# Substitutions in a minibinder against a PAS domain-containing protein

The surface this binder covered on its target, a PAS domain-containing protein, was a largely hydrophobic sheet face, bordered by charged side chains and an adjoining helix. All structures and binding outcomes here were computed, and none was measured.

Target sequence: MTALRDGNNALIGFGTVISDMSDKKAAHDAVLKSERNFRLLVQGVTDYAIFMLSTDGHITSWNAGARRIKGYTEAEIIGSHFSRFYTPEDVAAGVPFRGLETARRDGRFEAEGWRVRCDGSRFFAHVIIDAIYEDGELVGFAKVTRDITERRRAGEQLEQTQRALFQAQKMEALGKLTGGVAHDFNNRRAAE

Starting binder, 63 residues: SEEERPVRIGRTILRAILRMDPDFSPDAPFEVEPVRFPDGSLGAVARVRDNDGELQIFYLRLQ

The binder's first helix laid Thr12, Ile13, Ala16 and Met20 across the target sheet, while its third strand ran past target Leu40, Leu41, Gly44 and Tyr48. Each design was made from the best binder so far, the incumbent, and substituted residues are always the binder's.

Design 1. Ile13Ser+Ile57Met+Gln63Leu changed a helix residue resting on target Ile50 and Val144, a strand residue against target Leu41, and the free terminus. Together they yielded a far looser predicted binder, with no reliable placement on the target. Putting a polar serine on hydrophobic sheet was a plausible cause, though it was not tested alone.

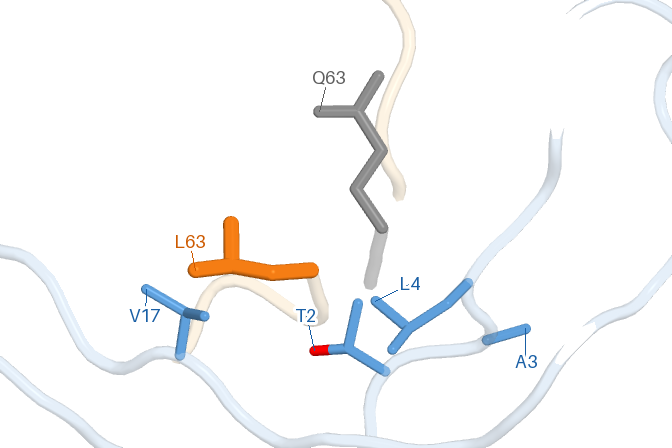
Gln63Leu, laid onto the earlier pose near target Thr2, Ala3, Leu4 and Val17, with the old side chain gray, the new one orange and target residues blue. These views use one predicted model apiece and draw its polar contacts as dashes; some don't hold up in repeat predictions, and the text doesn't count them.

Design 2. Ile13Leu+Tyr59Gly+Arg61Pro altered the same helix position and two residues that grazed target Ile18 and Val17. Relative to the incumbent, predicted binding deteriorated. Leu13 kept target Ile50 but lost Val144, and in the shifted pose binder Met20 left target Val127. Leucine may have fitted less well, but the glycine and proline confounded that reading.

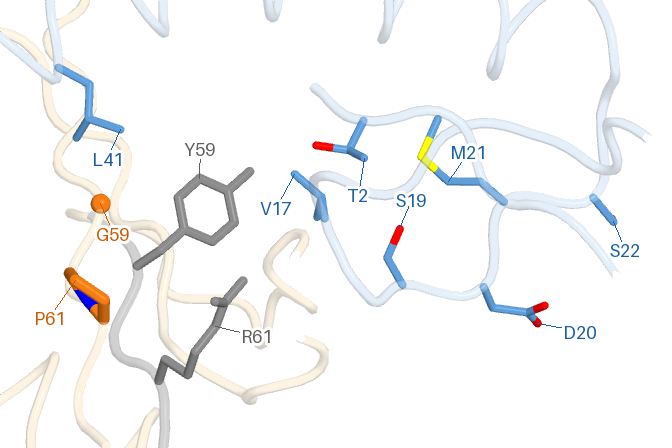
Tyr59Gly+Arg61Pro, with target residues including Val17, Ser19 and Leu41.

Design 3. Ile57Val+Arg61Lys trimmed the side chain on target Leu41 and exchanged the one brushing target Val17. With these included, the binder was predicted to track the incumbent closely. Neither new residue held a steady contact, suggesting that the old contacts contributed little.

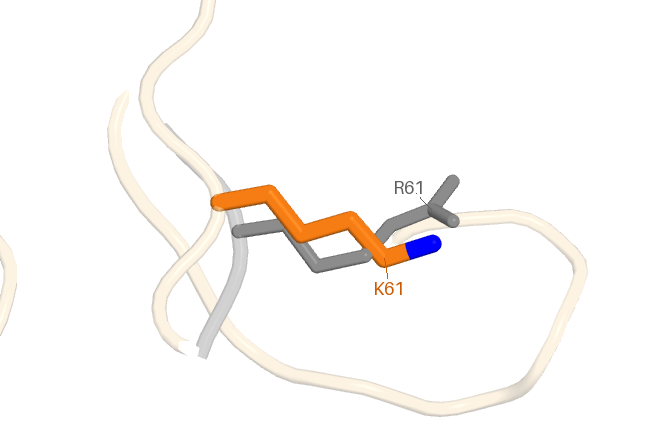
Arg61Lys, with the old binder laid onto the new pose and no target residue near enough to draw.

Design 4. Phe24Ile+Ser41Gln replaced two loop residues, the first just reaching target Tyr48, the second without a partner. The binder was expected to bind less tightly. Neither replacement engaged the target, and binder Asp21 lost its hydrogen bond and packing with target Tyr48. The Phe24 ring may have braced that loop.

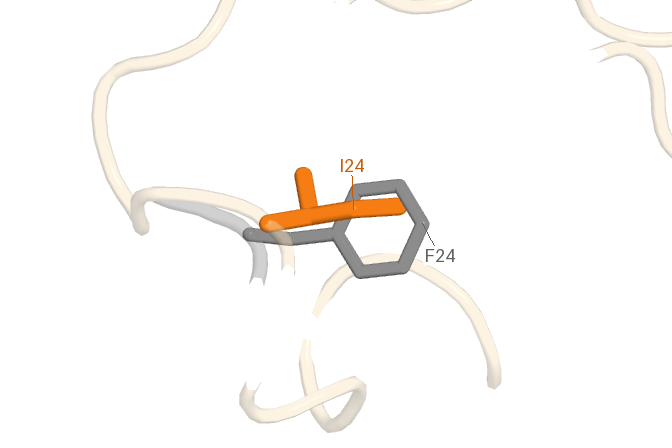
Phe24Ile, with the old binder laid onto the new pose and no target residue within drawing range.

Design 5. Phe24Tyr+Ile57Met+Leu60Lys revisited the residues beside target Tyr48 and Leu41 and changed a leucine with no steady partner. The combination yielded a looser binder in the model. Tyr24 still grazed target Tyr48, while Lys60 lay against target Ile50 and Met52, where burying a charge would probably have been costly.

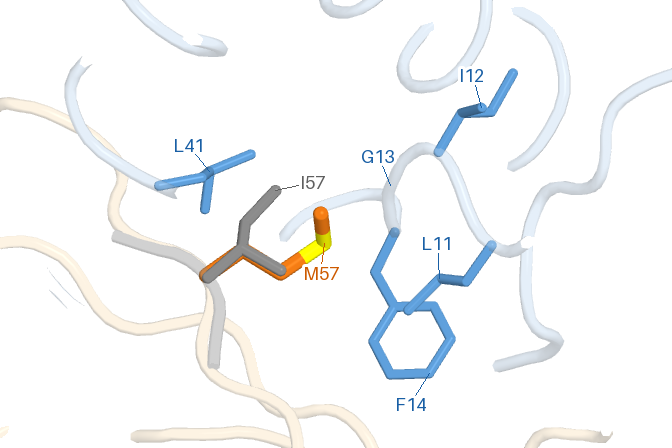
Ile57Met, with the old binder laid onto the new pose near target Ile12, Phe14 and Leu41.

Design 6. Arg19Asn+Pro22Glu removed a helix arginine that paired with target Glu110, close to the like-charged Arg108, and a loop proline skimming target Arg146 and Arg151. Computed binding deteriorated. Glu22 formed salt bridges with both of the latter arginines, but Asn19 lost target Glu110 and scarcely reached Ile128. The new charge pairs apparently did not repay the lost contacts.

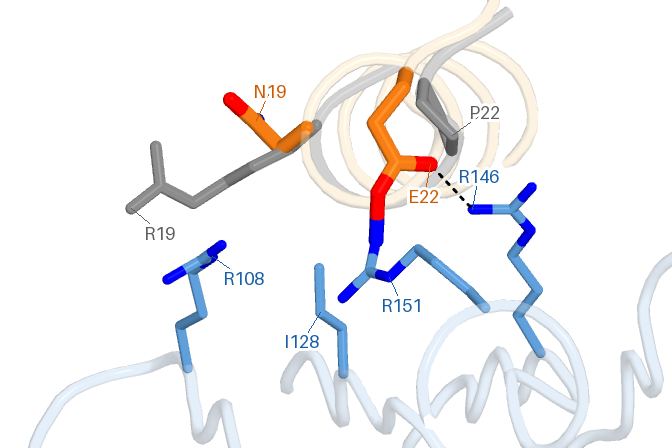
Arg19Asn+Pro22Glu, with the old binder laid onto the new pose beside target Arg108, Ile128, Arg146 and Arg151.

Design 7. Arg36Lys+Tyr59Leu changed an unengaged loop residue and the tyrosine grazing target Ile18. Carrying both, the binder was predicted to underperform the incumbent. Neither new side chain found a partner, and binder Met20 slipped off target Val127. The local contacts did not explain the loss.

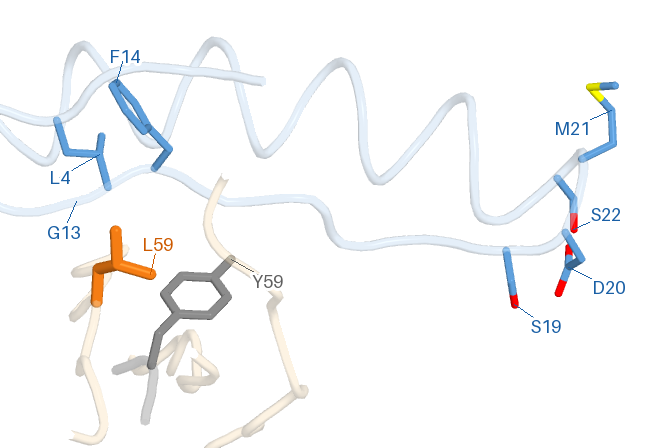
Tyr59Leu, with target residues including Leu4, Phe14 and Met21.

Design 8. Met20Leu+Tyr59Gly+Arg61Pro combined the peripheral pair from design 2 with a change to the methionine seated among target His126, Val127, Ile128, Val144 and Arg146. The binder was expected to bind more tightly and became the incumbent. Leu20 retained that whole pocket, binder Phe58 gained target Val45, and binder Ile57 left target Leu41. Leucine, being less flexible, may have filled the pocket at lower cost, although no design isolated it.

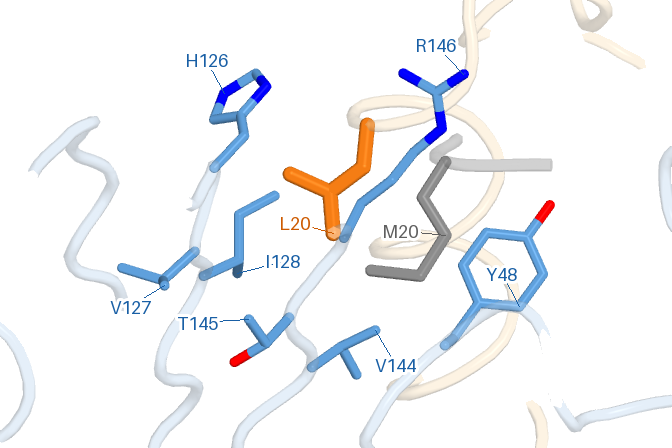
Met20Leu among target Tyr48, His126, Val127, Ile128, Val144 and Arg146.

Design 9. Ile13Leu+Val35His+Gln56Arg changed the isoleucine on target Ile50 and Val144, an unengaged loop valine, and a glutamine brushing target Asp6. This yielded a predicted equal of the incumbent, which stayed. Leu13 again lost target Val144, while His35 met target Phe38 and binder Ile57 regained target Leu41. Gains and losses may have cancelled.

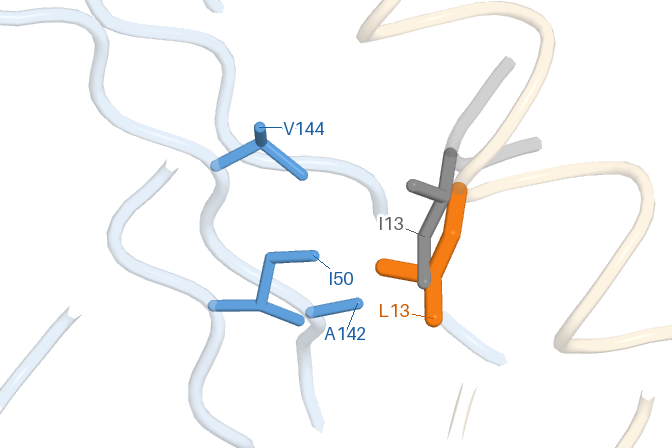
Ile13Leu beside target Ile50, Ala142 and Val144.

Design 10. Asp52Arg+Gln56Arg+Ile57Val involved residues whose only contact was the glutamine's light touch on target Asp6. Predicted binding persisted essentially unchanged, and the incumbent was kept. Val57 reached target Ile12 in a shifted pose, but neither arginine engaged, which probably explained the indifference to added positive charge.

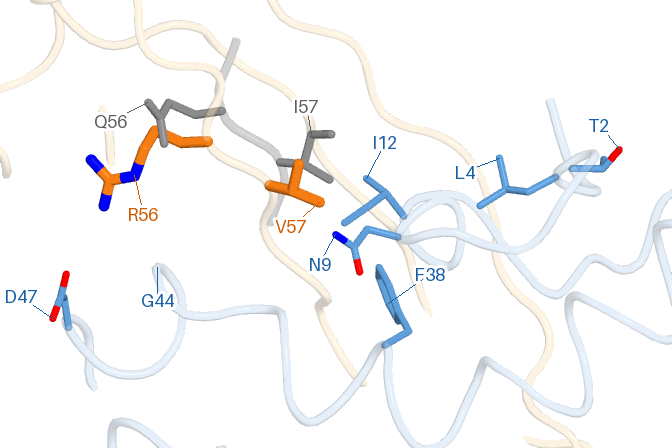
Gln56Arg+Ile57Val, with target residues including Asn9, Ile12, Phe38 and Asp47.

Design 11. Arg8Glu+Phe24Val reversed a helix charge at the edge of target Tyr133 and Glu134 and removed the ring near target Tyr48. With this pair, the binder was predicted to fall far behind the incumbent. Neither replacement held a contact, and binder Ile9, Leu20 and Asp21 lost packing on target Met52, Val127 and Tyr48, respectively. Repulsion from target Glu134 and a less supported loop were both plausible causes.

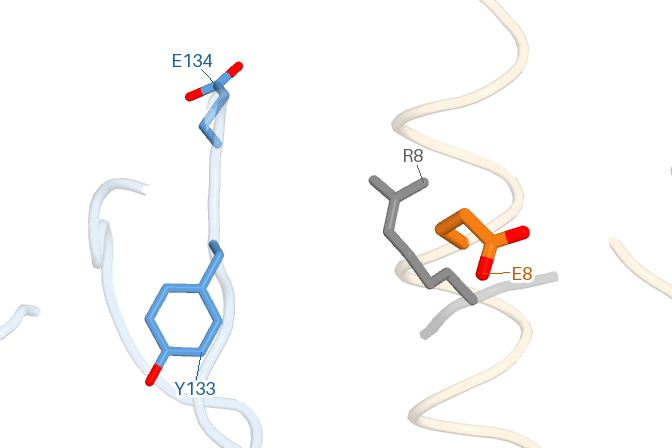
Arg8Glu near target Tyr133 and Glu134.

Design 12. Ala16Gly+Asp21Tyr removed a methyl lying on target Ile128 and Val144 and replaced the aspartate that hydrogen-bonded to target Tyr48 beside Arg146. The binder was expected to bind much less tightly. Tyr21 made hydrogen bonds to the backbone of target Ala49 and Thr145, but Gly16 hardly reached the sheet. Glycine probably left a gap and weakened the helix, and losing the acid beside target Arg146 may also have hurt.

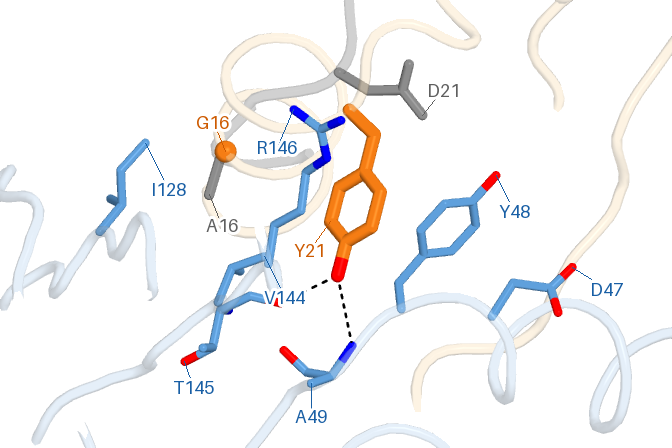
Ala16Gly+Asp21Tyr, with target Tyr48, Ala49, Ile128, Val144, Thr145 and Arg146.

Design 13. Val35His+Leu60Phe changed the unengaged loop valine and enlarged a strand leucine that only grazed target Val45 and Ile50. The pair yielded a tighter predicted binder and was carried forward. Phe60 packed against both residues, and His35 lay on target Leu41 and hydrogen-bonded to its backbone. Binder Phe37 and Val45 also closed on target Leu41, and binder Gly59 made a main-chain hydrogen bond with target Val45. The broader grip likely explained the gain, though neither substitution could claim it alone.

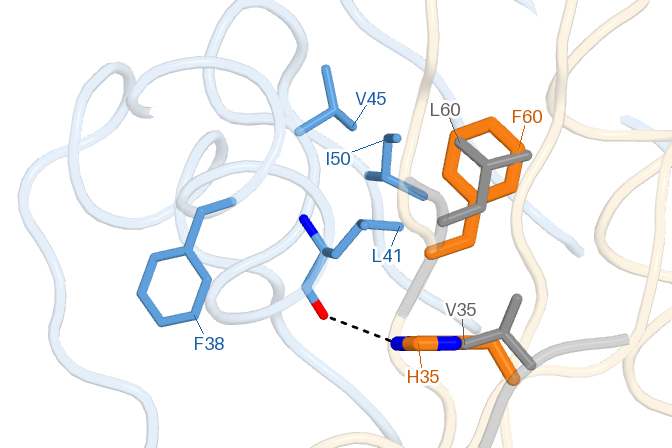
Val35His+Leu60Phe, with target Phe38, Leu41, Val45 and Ile50.

Design 14. Arg5Ser+Pro22Met replaced the arginine salt-bridged to target Glu134 and the proline skimming target Arg146. Against the new incumbent, modelled binding deteriorated. Ser5 hydrogen-bonded to target Glu134 and Met22 reached target Arg151, but binder Ile13 lost target Val144, and binder His35 and Phe37 lost their packing on target Leu41. The salt bridge or the rigid proline may have helped hold the pose.

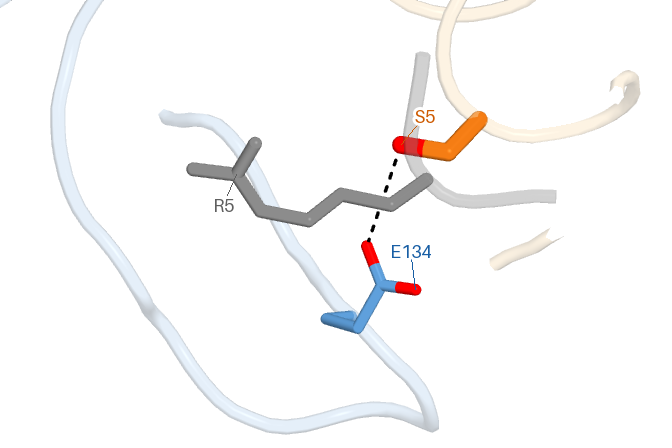
Arg5Ser beside target Glu134.

Design 15. Arg19Tyr+Ile57Leu+Phe58Leu changed the partner of target Glu110, a residue brushing target Asn37 and Leu40, and the ring on target Val45 and Tyr48. This binder was predicted to keep pace with the incumbent and was not adopted. Tyr19 lay on target Glu110 and Ile128, suggesting that a large side chain could serve without a salt bridge. Leu57 gained packing on target Asn37 and Leu41, perhaps offsetting the weak contacts of Leu58.

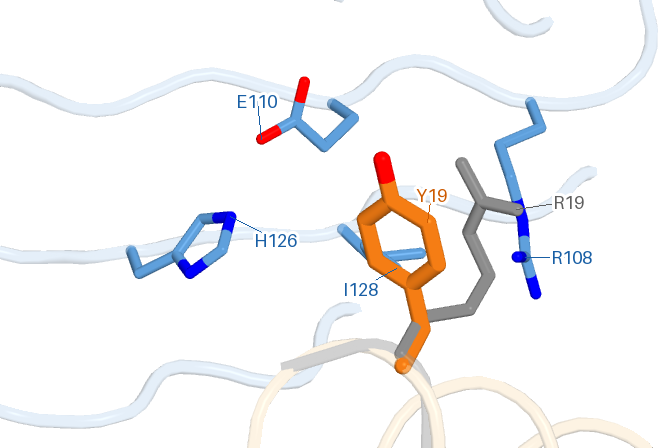
Arg19Tyr among target Arg108, Glu110, His126 and Ile128.

Design 16. Ile9Trp+Phe58Val enlarged a helix residue on target Met52 and Ile132 and shrank the one on target Val45 and Tyr48. The binder was expected to bind far less tightly. Trp9 added target Phe141 and Ala142, but Val58 lost contact, and binder Asp21, His35 and Phe37 all gave up packing. Tryptophan may have wedged the helix aside while valine left the strand unsupported.

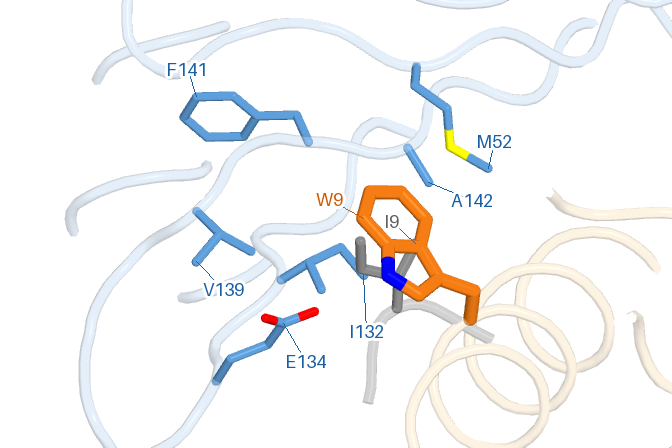
Ile9Trp, with target residues including Met52, Ile132, Phe141 and Ala142.

Design 17. Thr12Leu+Leu20Ser+Phe24Ile changed the threonine on target Asp130 and Ile132, the pocket leucine, and the ring near target Tyr48. These yielded a far looser predicted binder in a different pose. Leu12 kept only target Asp130, and Ser20 hydrogen-bonded to target His126 but abandoned Val127, Ile128 and Val144. Emptying that pocket was a likely contributor.

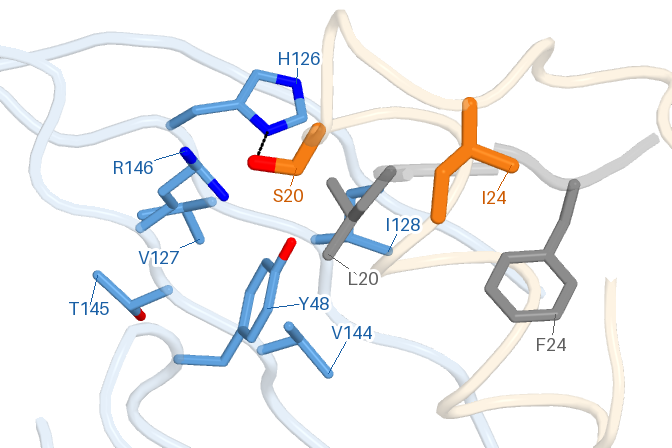
Leu20Ser+Phe24Ile, with target Tyr48, His126, Val127, Ile128, Val144 and Arg146.

The best binder was design 13, carrying Met20Leu+Val35His+Tyr59Gly+Leu60Phe+Arg61Pro. It was predicted to bind far better than the start, through a confidently modelled interface.

Final binder: SEEERPVRIGRTILRAILRLDPDFSPDAPFEVEPHRFPDGSLGAVARVRDNDGELQIFGFPLQ

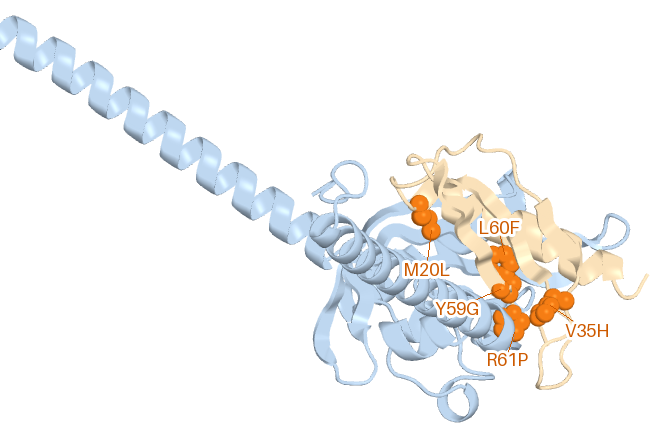
The final complex, with the target pale blue, the binder pale orange and side chains differing from the start as orange spheres.

The predictions favored a helix presenting moderately sized hydrophobic side chains to the target sheet: binder Ile9 on target Met52 and Ile132, Ile13 on target Ile50 and Val144, Ala16 on target Ile128, and Leu20 in the pocket beside target His126. Around these, they favored binder Arg5 opposite target Glu134, Asp21 against target Tyr48 and Arg146, and a large residue at position 19. A second patch, on target Leu41, Val45 and Ile50, suited the rings of binder His35, Phe37, Phe58 and Phe60, with Gly59 pairing through its backbone.

Because substitutions came in groups, the warnings remained inferences. The predictions disfavored serine at binder positions 13 and 20, glycine at 16, tryptophan at 9, valine at 58, lysine at 60 and an acid at 8. Every design that replaced binder Phe24 fared worse, despite its slight contact, and new contacts often failed to compensate when established packing was lost.